# Mutating a minibinder against arsenate reductase

The target is a bacterial arsenate reductase.

Target sequence: MTAEPVIIWHNPRCSKSRGALKILEERGVPHEVRLYLENPPSVAEIEDVMAKLGITDPRQMMRKKEPEYRELGLQDADRAQLIRAMAEHPRLIERPILIREDRAIIARPPELAEDFLAA

Starting binder sequence: SEELWRHLVAFRDMMSEFQYHGRLTRRALRRRLREFRRAIRSVRGLSRRERRMYFRKARKLERVFRRALRRGSADEADYDAVLDIFNED

In silico complex, binder last:
Amino acid sequence: MTAEPVIIWHNPRCSKSRGALKILEERGVPHEVRLYLENPPSVAEIEDVMAKLGITDPRQMMRKKEPEYRELGLQDADRAQLIRAMAEHPRLIERPILIREDRAIIARPPELAEDFLAA
Amino acid sequence: SEELWRHLVAFRDMMSEFQYHGRLTRRALRRRLREFRRAIRSVRGLSRRERRMYFRKARKLERVFRRALRRGSADEADYDAVLDIFNED
């Protein structure tokens, strides 16, 4: 079985996102960088990542302090509305997310990337 | 108040623009702060306690932005500090 690259949903202006990317680079792990703020994930991609994260509540991968969370009334939104909101407003997405095959993590702190790679 | 909330969102946008594109000047910051403080004084229906809260937010925002300007750049910590200020009571 050929090892799949790790996909990192990356924000270069986030220290934790840079930290996780640095771990991938220092370990020589094949990886692909997704600049998700420039190339937003689709609803389908977000659903896929939720499954890989092992979460059913989209709020578990959201940045609820962003003003859009309040402005869009997301505290009262249903699952479909939350996923759509992340696709339309990608700054709502918590970062970094490391994805490989059927698994994903939110690497906060970045050192969780080590455990992810070891599994 | 929705007017004051819109001013706070404008600060988030200003920090984001500085973070991603490096665009912010001391003049632009002073103008934004002046406009916000003017709005705090003039918005009707605000209690004295609420006005003090918004003036406190203005002072904290000024400090965060001035620190980032001294560095010549902004990072996630600066952006998150702006969001934390928004969400304080």

Every structure and binding outcome here is computed by prediction rather than measured.

## The target's arginines and the stretch from K65 to E68

Step 1. Problem: The reference, our best design so far, is the starting binder. Its E76, on helix 4, forms salt bridges with target R95 and R108, packs against C14, and hydrogen-bonds to the backbones of R13 and S15. Is it true that the mutation E76I would leave predicted binding unaffected?

Solution: No, predicted binding drops. Isoleucine keeps the backbone bond and packs against target R13, C14 and R95, but the salt bridges vanish. Packing probably cannot replace a negative charge among arginines.

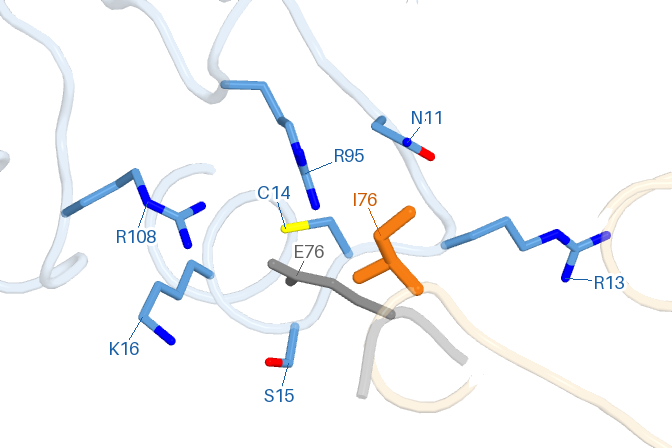
E76I near target R13, C14, R95 and R108, with the old side chain gray, the new one orange and target residues blue. Only one of the repeated predictions is pictured each time, with dashes for its possible hydrogen bonds; the discussion ignores those that don't recur across predictions.

Step 2. Problem: Binder R12, on helix 1, forms salt bridges with target E66 and E68 and rests on P67, though it lies near the similarly charged R91. Might R12E make a weaker predicted binder?

Solution: Yes, a much weaker one, with no reliable placement on the target. Reversing the charge likely turns attraction to two glutamates into repulsion.

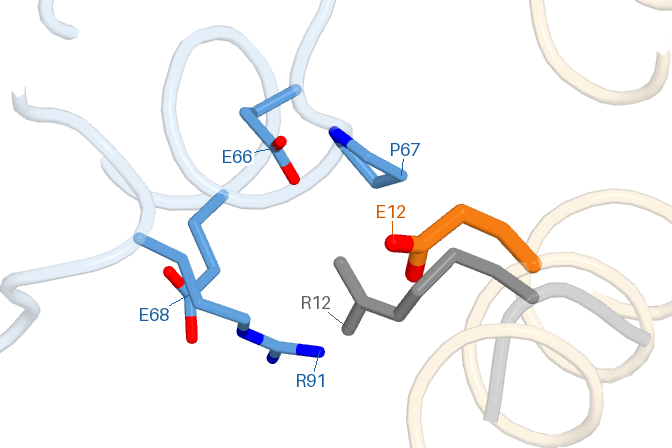
R12E beside target E66, P67, E68 and R91.

Step 3. Problem: Besides R12, take binder Y20, which hydrogen-bonds to target N11 and packs against R13, and L83, which packs against K65 and E66. Will R12Q, Y20N and L83E together strengthen predicted binding?

Solution: No, they weaken it greatly, and no convincing complex emerges. Losing R12's charge may matter, as may placing an acid beside target E66, but we cannot separate the mutations.

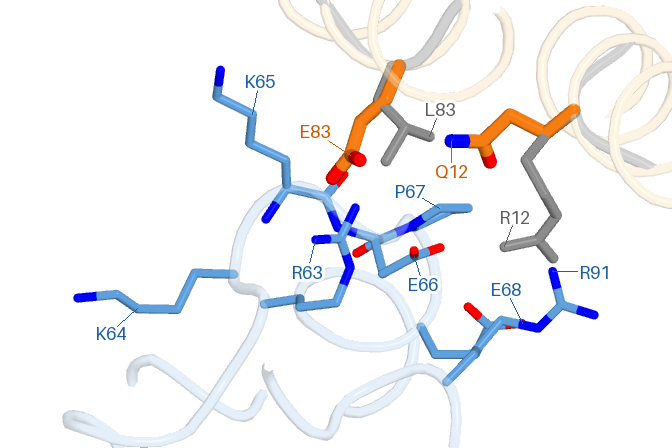
R12Q and L83E, laid onto the reference pose, near target K65, E66 and E68.

Step 4. Problem: Binder N87, on helix 4, hydrogen-bonds to the backbone of target K65. True or false: the N87H variant is predicted to bind less tightly than the reference.

Solution: False; it is predicted to bind more tightly. Histidine keeps the hydrogen bond and also packs against K65, so the ring probably adds contact without sacrificing the polar link. N87H is carried into the new reference.

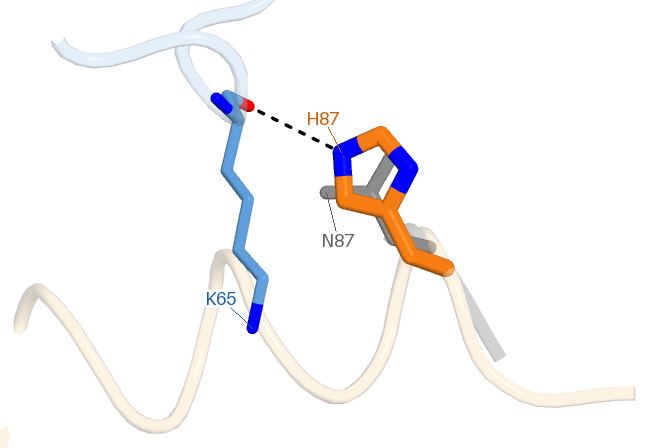
N87H beside target K65.

Step 5. Problem: Binder R12 and E76 hold their salt bridges, and D84 forms another with target K65. Is it true that R12H, E76N and D84Y would leave predicted binding unaffected?

Solution: No, it falls steeply, and the binder's position becomes uncertain. Three charged side chains become largely neutral at once, which plausibly undoes the charge matching across the interface.

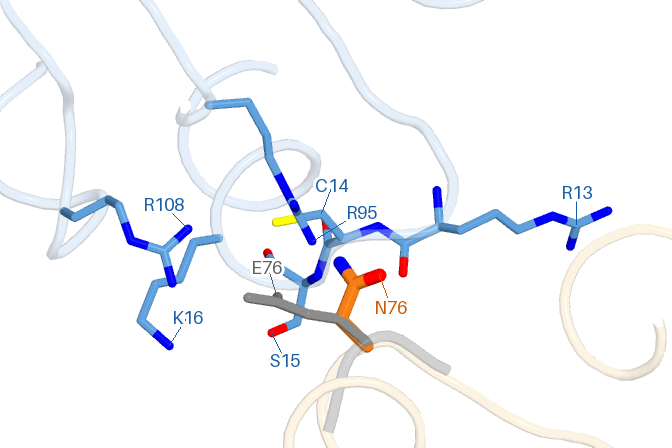
E76N, laid onto the reference pose, near target R13, R95 and R108.

## Both binder helices, from target R13 to E71

Step 6. Problem: Binder W5, on helix 1, packs against target P67 and R70 and hydrogen-bonds to E71. Binder S16 hydrogen-bonds to target R91, while L83 lies against K65 and E66. Do W5Q, S16Q and L83E make a weaker predicted binder?

Solution: Yes, far weaker, with no dependable pose. Two hydrophobic contact residues turn polar, a likely cost, although no single mutation can be blamed.

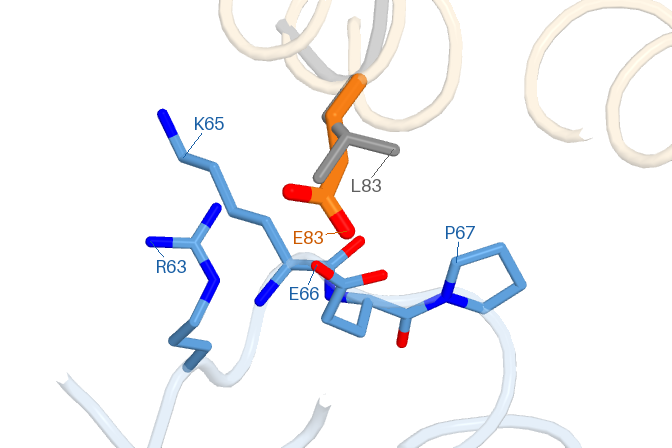
L83E, laid onto the reference pose, near target K65, E66 and P67.

Step 7. Problem: Binder D80, on helix 4, forms a salt bridge with target R63. Will D80E let the binder engage more strongly in the prediction?

Solution: No, about as strongly, so the reference stays. The longer acid still pairs with R63, which suggests some tolerance for length here. Elsewhere, binder S16 loses its hydrogen bond to target R91, and E76 its backbone bond to target R13, without evident net cost.

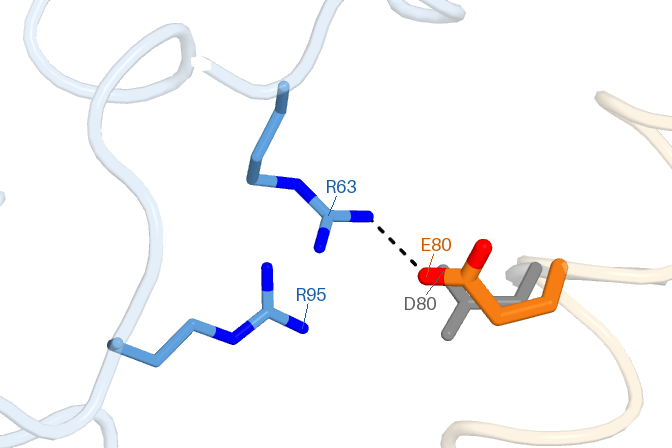
D80E beside target R63 and R95.

Step 8. Problem: Binder W5 covers target P67 and R70, E76 pairs with target R95 and R108, and H87 holds target K65. True or false: with W5F, E76Q and H87E, predicted binding is less tight than the reference's.

Solution: True, and by a wide margin; no trustworthy arrangement is found. Phenylalanine lacks tryptophan's hydrogen-bond donor, glutamine lacks the charge, and glutamate lacks the ring. Any of these could contribute.

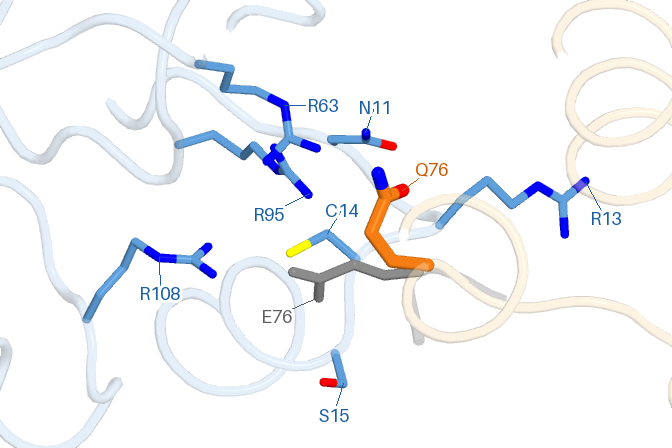
E76Q near target R13, R95 and R108.

Step 9. Problem: On binder helix 1, A10 has no steady target contact, S16 hydrogen-bonds to target R91, and Q19 packs against target R13, with hydrogen bonds involving each partner's backbone. Is it true that A10V, S16V and Q19M would leave predicted binding unaffected?

Solution: No, it rises greatly, and all three join the reference. Neither valine steadily touches the target. M19 keeps its packing and its own backbone's bond to R13. Binder E76 gains a hydrogen bond to target N11 and packing against N11 and R13, and now pairs with R91 rather than R108. Binder R12 no longer sits close to R91. The more hydrophobic helix may seat the binder better, but the credit belongs to the group.

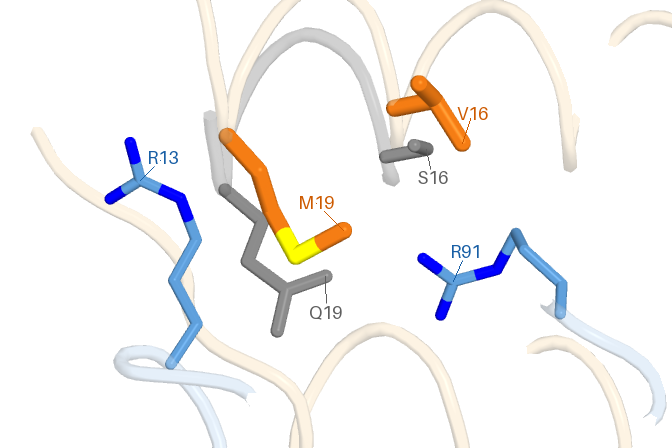
Q19M and S16V with target R13 and R91.

Step 10. Problem: Binder E2 forms a salt bridge with target R70, M19 lies against target R13, and E76 links target N11, R13, C14, R91 and R95. Might E2Q, M19Y and E76A make a weaker predicted binder?

Solution: Yes, a far weaker one, which finds no secure pose. Alanine removes nearly all of the well-connected E76 side chain, a plausible cause, though the other mutations may add to the loss.

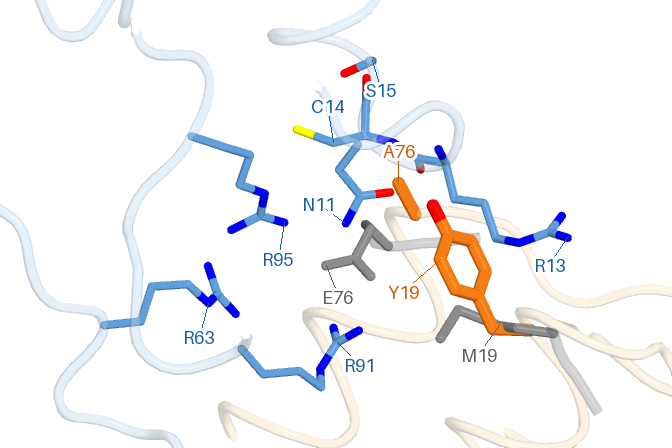
E76A and M19Y, laid onto the reference pose, near target R13, R91 and R95.

## The target's helix at P67 and the neighboring arginines

Step 11. Problem: Binder W5 still packs against target P67 and R70 and hydrogen-bonds to E71. Will W5Y, on its own, strengthen predicted binding?

Solution: No, it weakens it. Tyrosine hydrogen-bonds to the backbone of P67 and packs against R70 and E71, giving up the packing on P67 and the bond to E71. Tryptophan's larger ring system seems better shaped to cover the proline while reaching the glutamate.

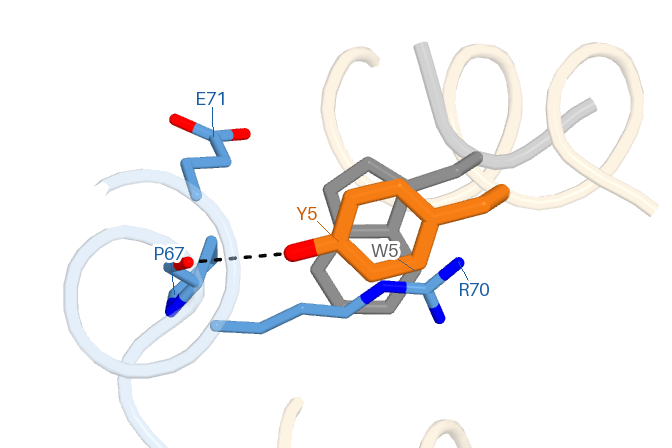
W5Y beside target P67, R70 and E71.

Step 12. Problem: Along with W5 at target P67 and E76 among the target's arginines, consider binder Y79 on helix 4, which packs against and hydrogen-bonds to target E66 and R91. True or false: W5D, E76W and Y79N lower predicted binding.

Solution: True, and severely, leaving the complex poorly defined. Two aromatic contacts shrink to small polar groups, while a bulky ring replaces an acid. Several parts of the interface probably suffer together.

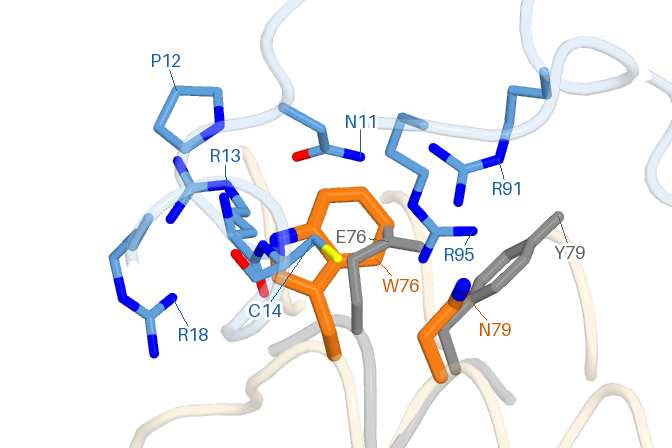
E76W and Y79N, laid onto the reference pose, near target R13, R91 and R95.

Step 13. Problem: Binder S1, at the start of the chain, only grazes target R70. Is it true that S1D would leave predicted binding unaffected?

Solution: Yes, essentially unaffected, and the reference keeps S1. Aspartate also just brushes R70. An opposite charge apparently offers little when it sits at the fringe and forms no salt bridge.

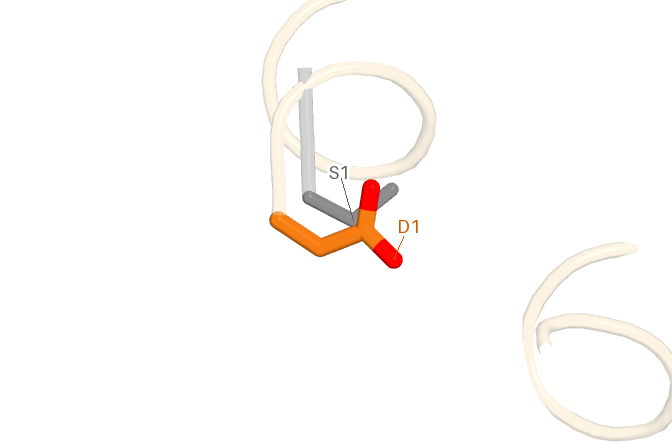
S1D, with no target residue near enough to be drawn.

Step 14. Problem: Binder R12 pairs with target E66 and E68, Y20 packs against target R13, and F86 scarcely reaches target P67. Do R12Q, Y20F and F86D make a weaker predicted binder?

Solution: Yes, much weaker, with no credible docking position. As in every earlier variant lacking R12, the lost positive charge is a suspect. Replacing hydrophobic F86 with an acid could also unsettle the binder itself.

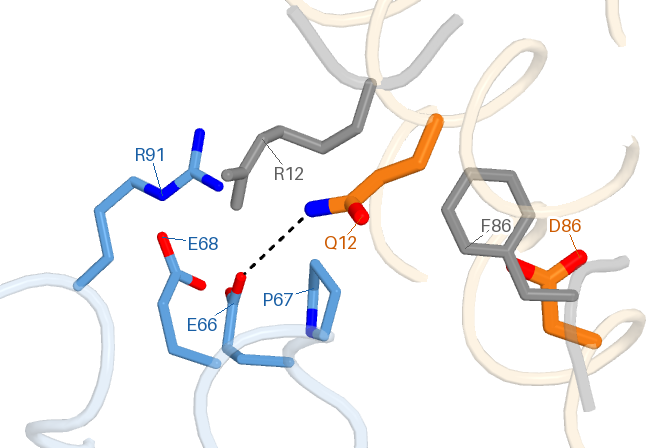
R12Q and F86D near target E66, P67 and E68.

## Helix 4 and the loop before it

Step 15. Problem: Binder E76 contacts target N11, R13 and C14 and forms salt bridges with R91 and R95. Will E76R let the binder engage more strongly in the prediction?

Solution: No, far less strongly, and the pose becomes unreliable. A positive side chain here is probably repelled by the target's arginines. Together with E76I, this suggests that the site wants a negative charge.

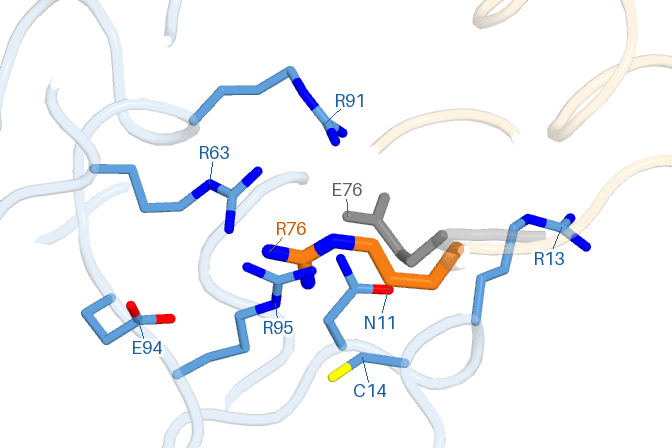
E76R, laid onto the reference pose, near target R13, R91 and R95.

Step 16. Problem: Binder M19 packs against target R13, D80 now pairs with both target R63 and R95, and H87 holds target K65. True or false: the M19Q, D80E and H87N variant is predicted to bind less tightly than the reference.

Solution: True, much less tightly. All three positions keep their contacts, so these do not explain the drop. Binder E76, however, loses its contacts with target N11 and its salt bridge with R91. Two mutations restore starting residues, and D80E was neutral in an earlier reference, so the reversions are the likelier cause, though this is unproven.

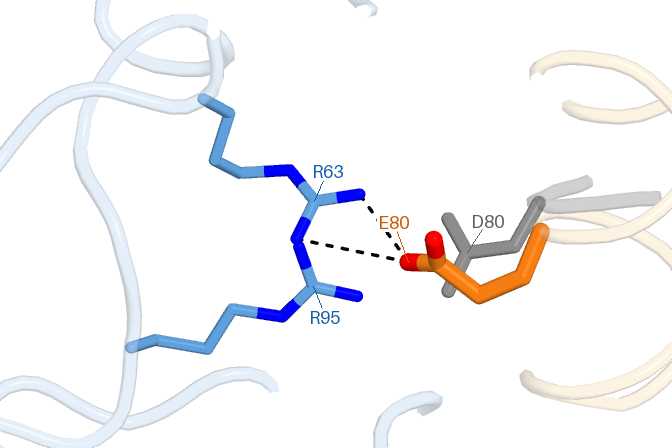
D80E with target R63 and R95.

Step 17. Problem: Binder Y79 packs against and hydrogen-bonds to both target E66 and R91. Is it true that Y79E would leave predicted binding unaffected?

Solution: No, it drops sharply. E79 gains a salt bridge with target R95 but sits near the negative E66. Binder E76 shifts from target N11 and R13 toward R95 and R108, and binder R12 again approaches target R91. A neutral ring with a hydroxyl likely suits this mixed-charge spot because it can engage both partners.

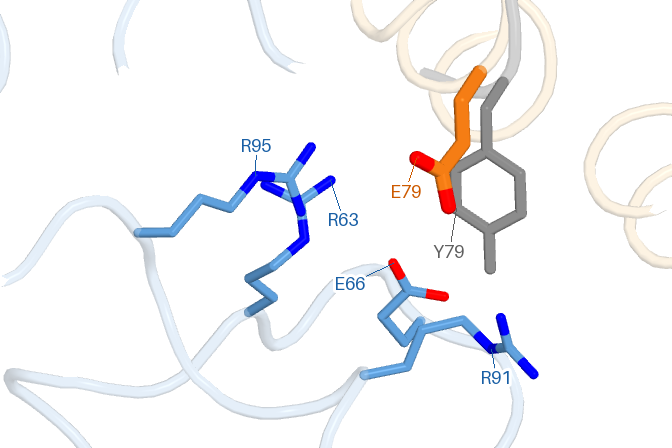
Y79E among target R63, E66, R91 and R95.

Step 18. Problem: Binder D75, in the loop before helix 4, packs against target R13. Might D75W make a weaker predicted binder?

Solution: Yes, a far weaker one. Tryptophan hardly touches R13, and the distant hydrogen bond from binder W5 to target E71 disappears. A small acid may suit this loop and the neighboring arginine better, but the contacts only partly explain so large a loss.

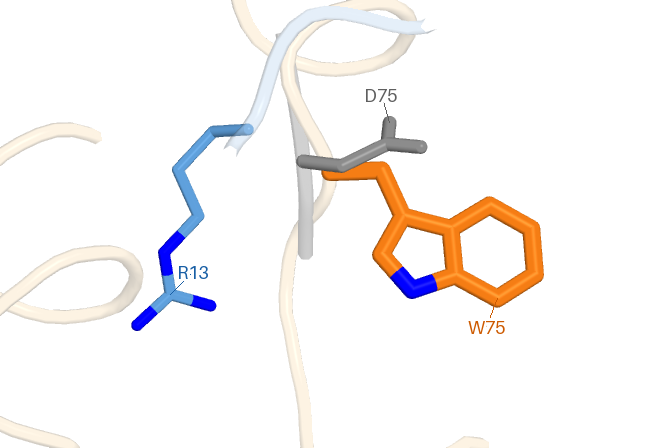
D75W beside target R13.

## What this target wants

The best design is the reference from step 9, carrying A10V, S16V, Q19M and N87H. It is predicted to bind far better than the start, with a confidently modelled interface.

Final binder sequence: SEELWRHLVVFRDMMVEFMYHGRLTRRALRRRLREFRRAIRSVRGLSRRERRMYFRKARKLERVFRRALRRGSADEADYDAVLDIFHED

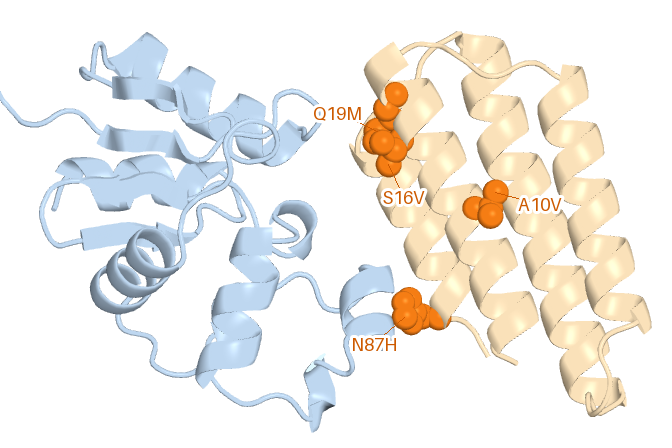
The whole final complex, with the target pale blue, the binder pale orange and side chains that differ from the start as orange spheres.

The predictions favor charges matched to their local partners. Binder position 12 wants arginine facing target E66 and E68, and position 76 wants glutamate between target N11, R91 and R95. Either acid appears to serve at binder position 80, opposite target R63. Binder E2 and D84 add salt bridges to target R70 and K65, though neither is tested alone.

Rings carry much of the rest: tryptophan at binder position 5 over target P67, tyrosine at 79 between target E66 and R91, and histidine at 87 against target K65. Binder V9, Y20 and L83 supply further packing, and V10, V16 and M19 are favored as a set.

The predictions argue against reversing the charge at binder position 12 or 76, removing it at 76, putting an acid at 79, swapping W5 for tyrosine, or placing tryptophan at 75. A new salt bridge or a larger side chain is not enough in these models; each residue has to suit all its neighbors.